# Minibinder design against the bacterial toxin RelG

Target, RelG: MAWTIKYSDTALKELKKLDKGAAREILDYLDKKIAVLDDPTTAGKGLSGKLATLWRYRVRDMRVICHIDKGEVTVLVLRVAHRSKVYDDEKQIADKAAEDVATFQKERQEENEKAEQEAGQQKTDQT

Starting minibinder: MILRATIPAGEVEYDSDTGINIFRGKGRQAVLPAPEKDDDSVEDFARRLSKKIPSLTAEEALEIARAMVELRREYRRRNQ

The predicted pose of the binder on its target:
Amino acid sequence: MAWTIKYSDTALKELKKLDKGAAREILDYLDKKIAVLDDPTTAGKGLSGKLATLWRYRVRDMRVICHIDKGEVTVLVLRVAHRSKVYDDEKQIADKAAEDVATFQKERQEENEKAEQEAGQQKTDQT
Amino acid sequence: MILRATIPAGEVEYDSDTGINIFRGKGRQAVLPAPEKDDDSVEDFARRLSKKIPSLTAEEALEIARAMVELRREYRRRNQ
């Protein structure tokens, strides 16, 4: 297994608003096709403009906007919406995406630092 | 209907309306697969969880699996 799929709170709310079949197709696409790739950017397409740091996948009439973090081997799903609505407010999308990415990176840093502390303590306790 | 359980690893949310079930705990979150209607055991479901969410320990996967099965039973009892 190569990549972890995570979802922002916004993306989860959007998934819950979709019909059950569409949501399942998106979850399956990410888990079965994207997460197993050596490089998830071999599918989908990079965005431009205000969204230039983000990646997009297509699933039926739906669009999935992601941040791909190669260092954490993680695809963070930021938005899920119908193609006709997904880019209605690029500035708002970019601002919210930057917020969610920053939160994700801070949580990963805190988890990595905590794991290092626990590993060091466990080694000491075993000796 | 949304049902929730608190476990040592965190919180499990069973959402029968959407099929989007969520585990949250210790800065982690994951979308959980639903337990199959005729799953052989909680242990088999926990093994599926561990494959999908490799950051879970075996103990965490068992806790989550038990909670999901219990929440599904509660849902069925309320909605016979």
């Amino acid at each position: 297994m190569a990549w972890t799929i995570k979802y922002s709170d916004t993306a989860l709310k959007e998934l819950k608003k979709l019909d059950k079949g569409a949501a399942r197709e998106i979850l399956d696409y990410l888990d079965k096709k994207i997460a197993v790739l050596d490089d998830p950017t071999t599918a989908g397409k990079g965005l431009s403009g205000k969204l230039a740091t983000l990646w997009r996948y297509r699933v039926r009439d739906m669009r999935v906007i992601c941040h791909i973090d190669k260092g954490e081997v993680t695809v963070l799903v930021l938005r899920v919406a119908h193609r006709s609505k997904v880019y209605d407010d690029e500035k708002q999308i970019a601002d919210k995406a930057a917020e969610d990415v920053a939160t994700f990176q801070k949580e990963r840093q805190e988890e990595n630092e905590k794991a290092e502390q626990e590993a060091g303590q466990q080694k000491t306790d075993q000796t | 209907m949304i049902l929730r359980a608190t476990i040592p690893a965190g919180e499990v949310e069973y959402d029968s309306d959407t099929g989007i079930n969520i585990f949250r705990g210790k800065g982690r979150q994951a979308v959980l697969p639903a337990p199959e209607k005729d799953d052989d055991s909680v242990e088999d479901f926990a093994r599926r969880l561990s494959k999908k969410i490799p950051s879970l320990t075996a103990e965490e996967a068992l806790e989550i699996a038990r909670a999901m099965v219990e929440l599904r039973r509660e849902y069925r009892r309320r909605n016979q």

All structures and outcomes here are model predictions, and none has been tested experimentally.

## Edge strands and neighboring loops

The first design, Arg28→Lys + Glu36→Asp, was computed to be neutral. Binder Arg28, on the fourth strand, had only grazed target Glu111, and lysine made no lasting contact. Loop position 36 had no stable partner with either acid. The starting sequence remained the working design.

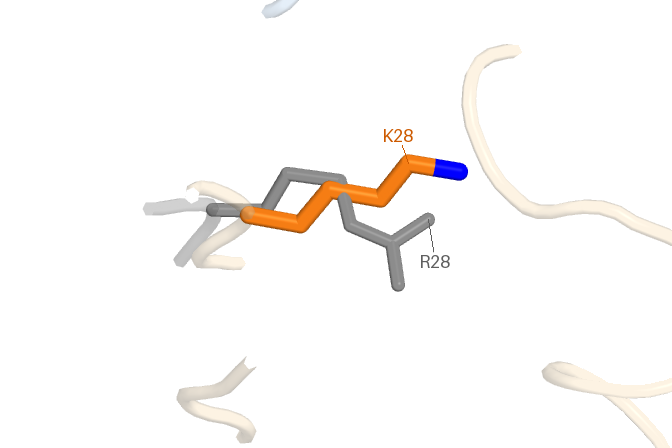
Arg28→Lys, with no target residue near enough to draw; close-ups show old side chains in gray, new ones in orange and target residues in blue. Dashes in these pictures mark polar contacts in a single prediction; the text goes by what most predictions agree on, which may be fewer bonds.

Gly19→Leu was computed to be strongly favorable and became the working design. Glycine, on the binder's third strand, had just brushed target Lys20. With leucine, this position formed a backbone hydrogen bond to target Arg24, and binder Ile20 gained packing against target Leu15. Replacing a flexible glycine may have steadied the strand.

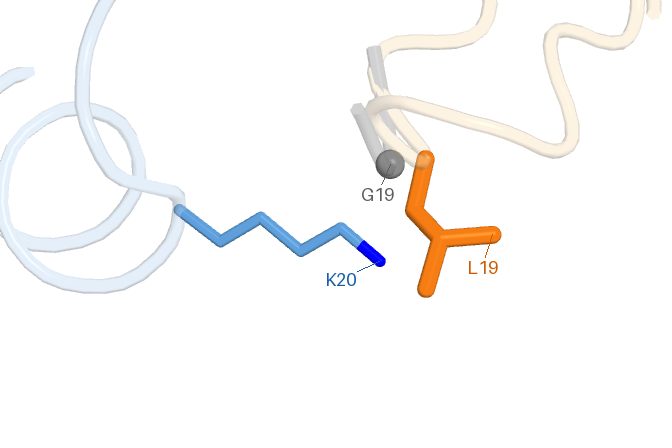
Gly19→Leu beside target Lys20.

For Ile20→Phe + Ala34→Gln, the computed effect was strongly unfavorable. Binder Ile20 had packed against target Leu15 and Lys16, while Ala34, in a loop, lightly touched target Arg24. The variant could not be placed reliably on RelG. Either larger side chain might have crowded the interface.

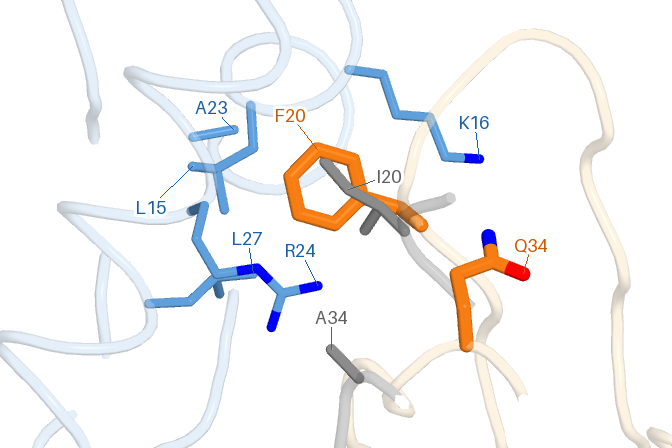
Ile20→Phe + Ala34→Gln with target Leu15, Lys16, Ala23, Arg24 and Leu27.

Pro33→Gln was computed to be highly unfavorable, leaving no dependable binding pose. This proline on the binder's fourth strand had no persistent target contact, so lost contacts did not explain the result.

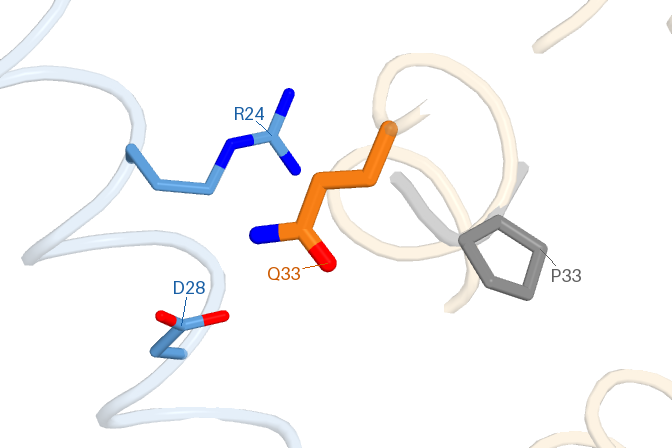
Pro33→Gln near target Arg24 and Asp28.

Asn21→Leu, on the third strand, was computed to be favorable and joined the working design. Neither side chain held a contact with RelG, but the surroundings changed. Binder Leu19 now packed on target Lys20, and binder Ile20 and Pro33 on target Leu27. Binder Asp15 and Ile20 lost their respective salt bridge and packing with target Lys16, and binder Asp17 lost its backbone hydrogen bond to target Lys20. The benefit was probably indirect, perhaps through how the sheet sat on the target.

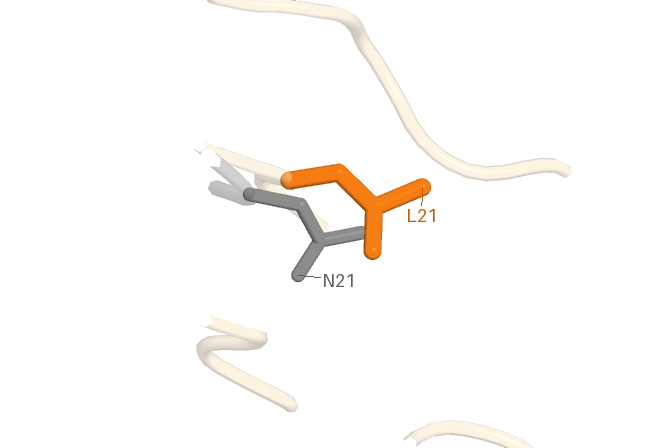
Asn21→Leu, with no target residue within drawing range.

The reversion Leu19→Gly made no appreciable computed difference and was not kept. Packing on target Lys20 faded to a light touch, while binder Pro33 and Glu36 settled against target Arg24, possibly compensating.

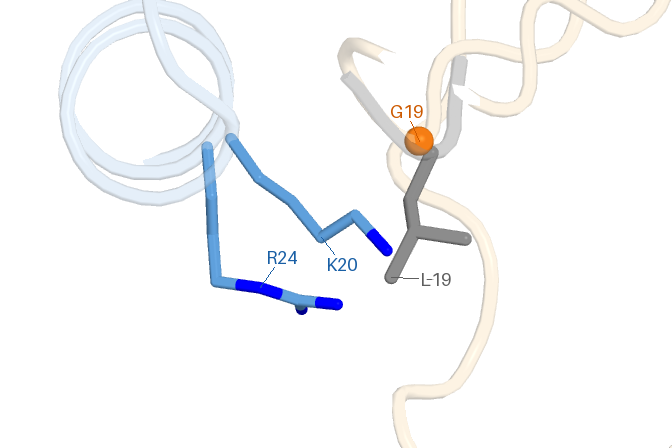
Leu19→Gly with target Lys20 and Arg24.

## The fourth strand and its flanking loops

Val31→Gln was computed to be strongly unfavorable. The binder's valine had packed against target Tyr7 and Leu27. Glutamine still packed on Tyr7 and hydrogen-bonded to its backbone, but left Leu27, and the binder shifted. Binder Asp15, Asp17 and Thr18 found contacts around target Leu15 and Lys16. However, the salt bridges from binder Glu13 to target Lys16 and from binder Arg24 to target Asp9 broke, and binder Leu19 came off target Lys20. A longer, polar side chain apparently fitted this hydrophobic patch poorly.

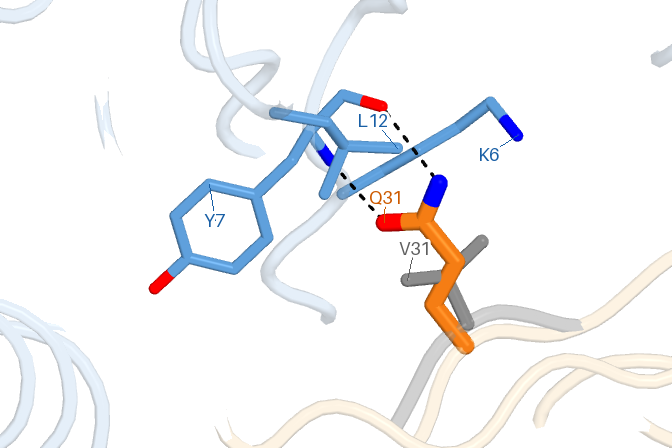
Val31→Gln with target Lys6, Tyr7 and Leu12.

Next door, Leu32→Val was computed to be unfavorable. Both side chains only skimmed target Leu27, so the contacts offered no explanation.

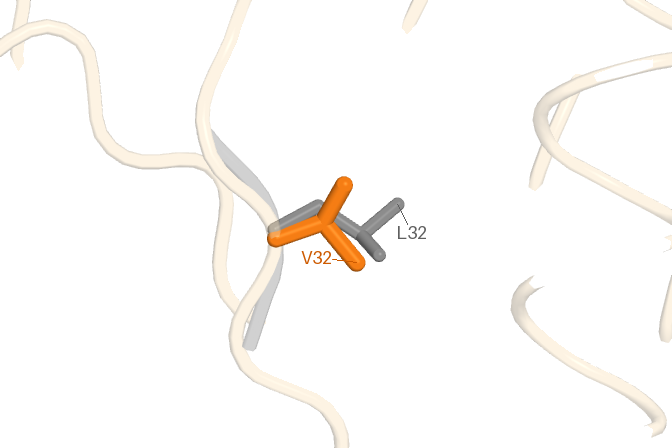
Leu32→Val, with no target residue close enough to show.

The computed result for Leu32→Tyr was unfavorable. Tyrosine made marginal contact with target Leu27 and Asp31, while binder Val31 gained packing on target Leu12 and binder Pro33 on target Arg24. Since a smaller and a larger replacement both fared worse, leucine may have best suited the binder's own packing.

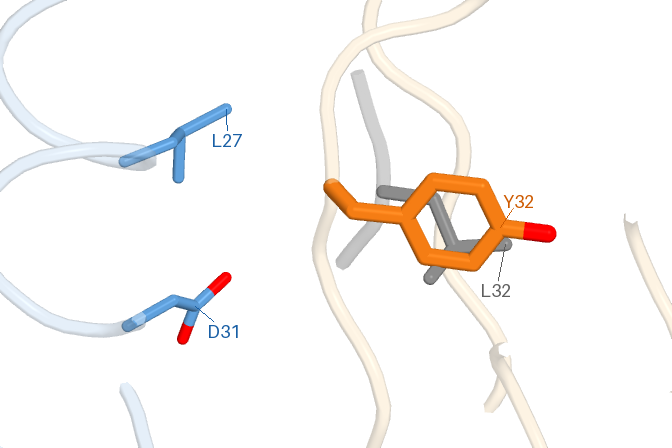
Leu32→Tyr near target Leu27 and Asp31.

Gly27→Met, in the loop before this strand, came out neutral in the computation and was set aside. The glycine's backbone hydrogen bond to target Lys6 gave way to methionine packing on target Glu107, and binder Gln29 stopped packing on Lys6. Gain and losses seemed to cancel.

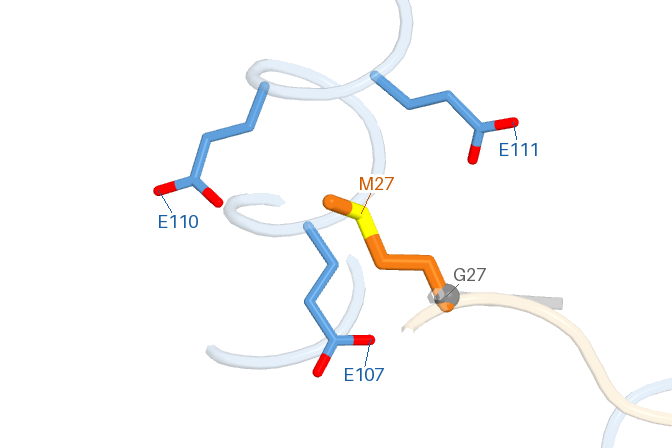
Gly27→Met with target Glu107, Glu110 and Glu111.

Leu19→Gly + Pro33→Met was computed to be neither favorable nor unfavorable, and the working design stood. Where proline had packed on target Leu27 alone, methionine lay across Ala23, Arg24 and Leu27. Meanwhile, binder position 19 kept only a faint touch on target Lys20, and binder Ile20 lost target Leu27. Broader coverage of the helix brought no net gain in this pairing.

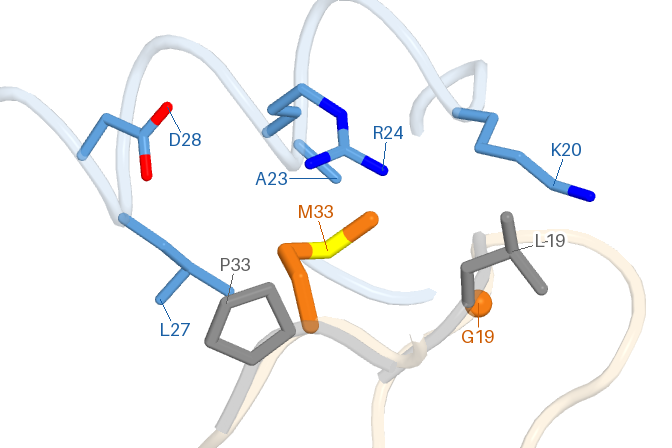
Leu19→Gly + Pro33→Met with target Lys20, Ala23, Arg24, Leu27 and Asp28.

On its own, Ala34→Gln was computed to be strongly unfavorable. Binder Ala34 had by now formed a backbone hydrogen bond to target Arg24, which glutamine hardly reached. Binder Pro33 gained packing on that arginine and binder Glu36 a salt bridge to target Lys20, without making up the deficit. A small side chain may have let the loop sit closer. This mutation could also have accounted for the earlier result with Ile20→Phe, whose own effect remained unknown.

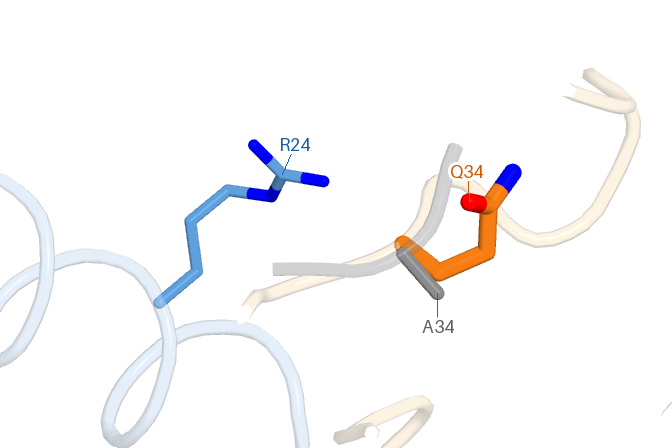
Ala34→Gln beside target Arg24.

## Around target Lys20

Pro33→Gln + Lys37→Ser was computed to be favorable, and both mutations entered the working design. In place of proline's packing on target Leu27, glutamine hydrogen-bonded to the backbone of target Lys20 and packed on target Arg24. Binder Glu36 gained a salt bridge to Lys20, while binder Val31 lost target Leu27 and binder Ala34 its hydrogen bond to target Arg24.

Loop position 37 had no steady contact before or after, though removing a positive charge near a basic target surface might have helped. Pro33→Gln had fared badly alone, before Asn21→Leu, so its effect seemed to depend on context, and neither mutation in the pair could be credited separately.

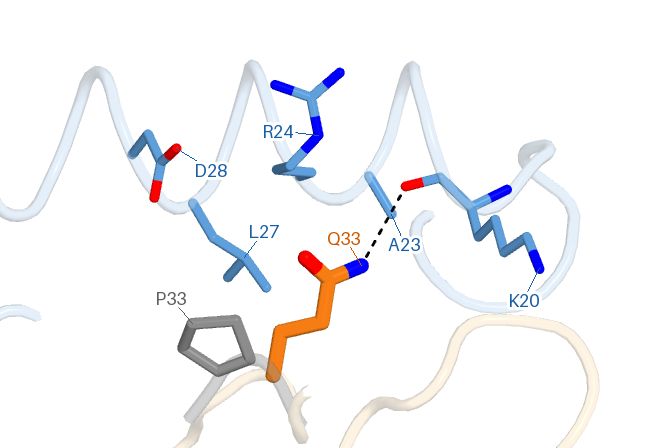
Pro33→Gln with target Lys20, Ala23, Arg24, Leu27 and Asp28.

With Ile22→Lys + Glu36→Trp, the computed outcome was severely unfavorable, and no trustworthy pose emerged. Binder Ile22 had packed on target Leu12, and binder Glu36 had both packed and paired with target Lys20. One mutation put a charge at a hydrophobic contact and the other removed a complementary charge, so either could have been responsible.

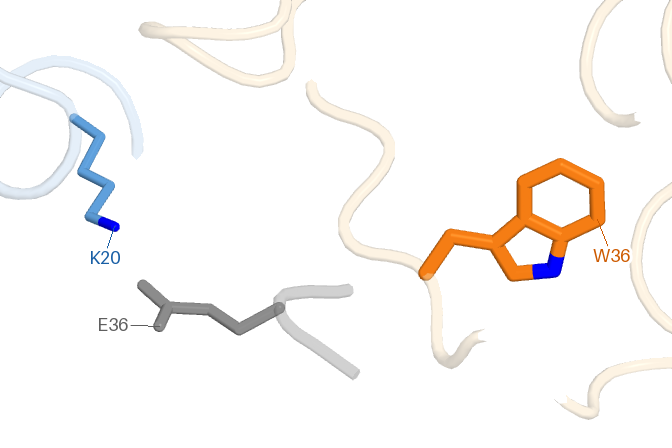
Glu36→Trp beside target Lys20.

In this background, Leu19→Gly was computed to be unfavorable. Packing on target Lys20 again dwindled, and this time binder Gln33 and Glu36 also lost their hydrogen bond and salt bridge to that residue. New packing of binder Ile20 on target Ala23 and binder Val31 on target Leu27 did not compensate. Leucine, dispensable in the preceding working design, now appeared to support the polar contacts around the lysine.

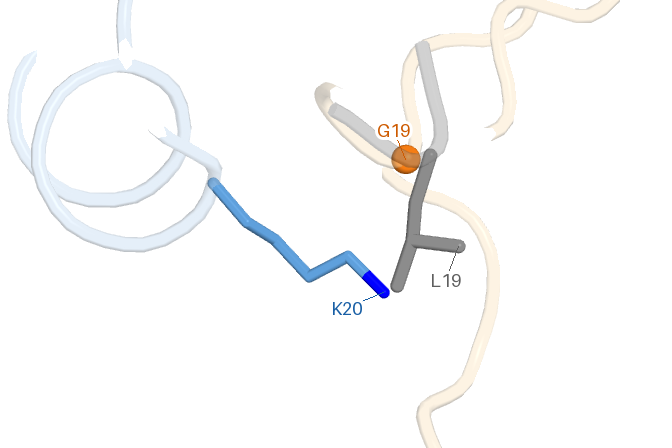
Leu19→Gly next to target Lys20.

Glu36→His was computed to be markedly unfavorable. The glutamate's salt bridge and packing with target Lys20 shrank to a glancing contact. Shorter and mostly uncharged, histidine was probably a poor partner for lysine. The earlier aspartate had been tolerated when this position had no steady target contact.

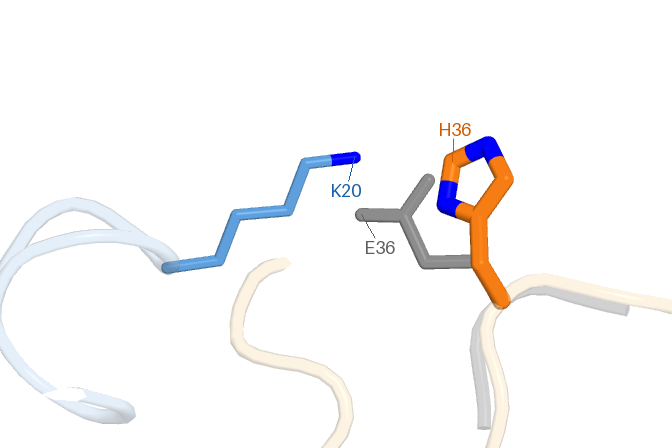
Glu36→His beside target Lys20.

## Around target Lys16

Asp15→Glu + Lys26→Arg left the computed outcome essentially unchanged and was not adopted. On the binder's second strand, the longer glutamate turned a slight touch on target Lys16 into packing, and binder Ile20 also packed there. Loop position 26 only grazed target Glu111 with either basic residue. Both mutations preserved charge, and neither created a salt bridge.

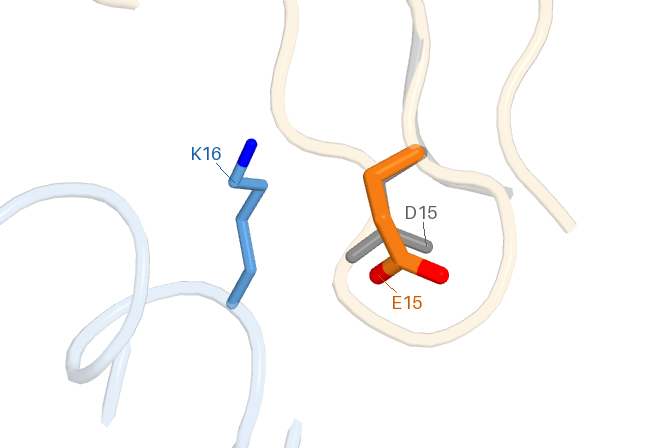
Asp15→Glu beside target Lys16.

Asp17→Asn was computed to be neutral and was left out. This binder loop residue scarcely met target Lys20 in either form, which suggested that its charge contributed little.

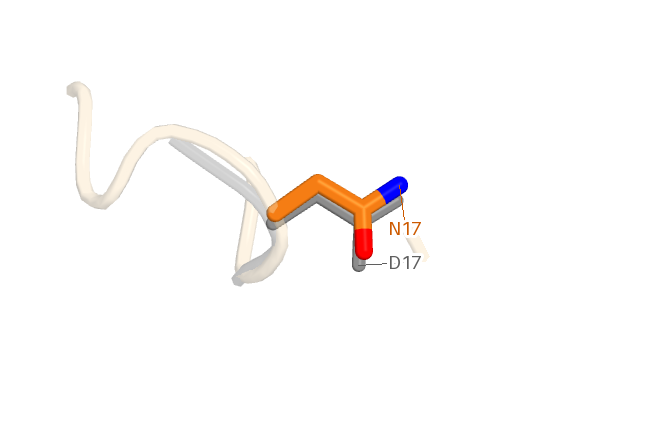
Asp17→Asn, with no target residue near enough to appear.

For Ile2→Leu, on the first strand, the computation showed no real change, and the working design stayed. Both isomers merely brushed target Lys16, and added packing of binder Asp15 on that lysine brought no evident benefit.

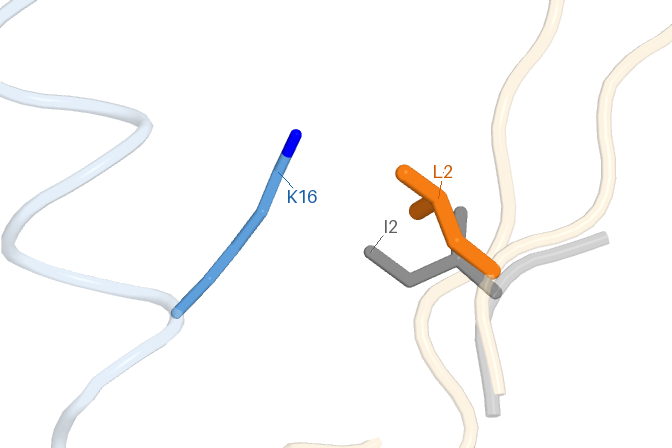
Ile2→Leu near target Lys16.

## What RelG wants from a binder

The best design carried Gly19→Leu + Asn21→Leu + Pro33→Gln + Lys37→Ser. It was computed to be far more favorable than the start, with a confidently predicted interface.

Its sequence: MILRATIPAGEVEYDSDTLILIFRGKGRQAVLQAPESDDDSVEDFARRLSKKIPSLTAEEALEIARAMVELRREYRRRNQ

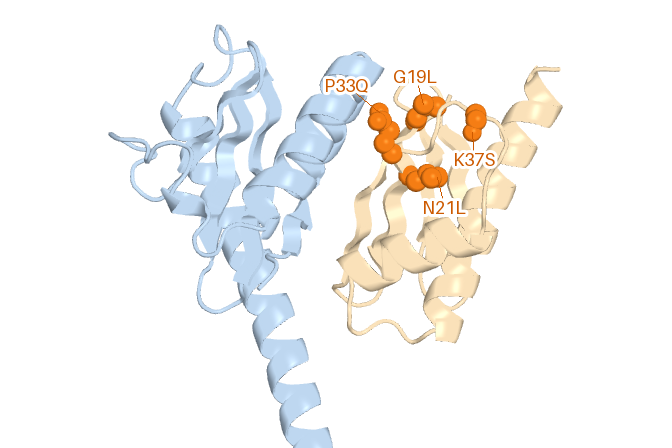
The whole complex, with RelG in pale blue, the binder in pale orange and side chains that differ from the start as orange spheres.

The predictions favored a sheet presenting aliphatic side chains to RelG's hydrophobic residues: binder Ile20 on target Leu15, Ile22 on target Leu12 and Val31 on target Tyr7. Of these, only Val31 was changed alone. Binder Gln29 added packing on target Lys6 and Tyr7 and a hydrogen bond to the Tyr7 backbone.

Complementary charges surrounded this patch in the model. Binder Glu13 paired with target Lys16, on which binder Thr18 also packed, while binder Arg24 paired with target Asp9 and binder Lys52 with target Asp31. These positions were never mutated. Better supported was the cluster around target Lys20, where the predictions favored leucine at binder position 19 for packing and glutamate at 36 for a salt bridge. Binder Gln33 bonded to that lysine's backbone and packed on target Arg24, but was favorable only alongside Leu21 and Ser37.

The predictions also favored leucine at binder positions 21 and 32, despite little or no target contact, and alanine at 34. They argued against glutamine at 31 or 34, valine or tyrosine at 32, and giving up Leu19 or Glu36 once the cluster around target Lys20 had formed.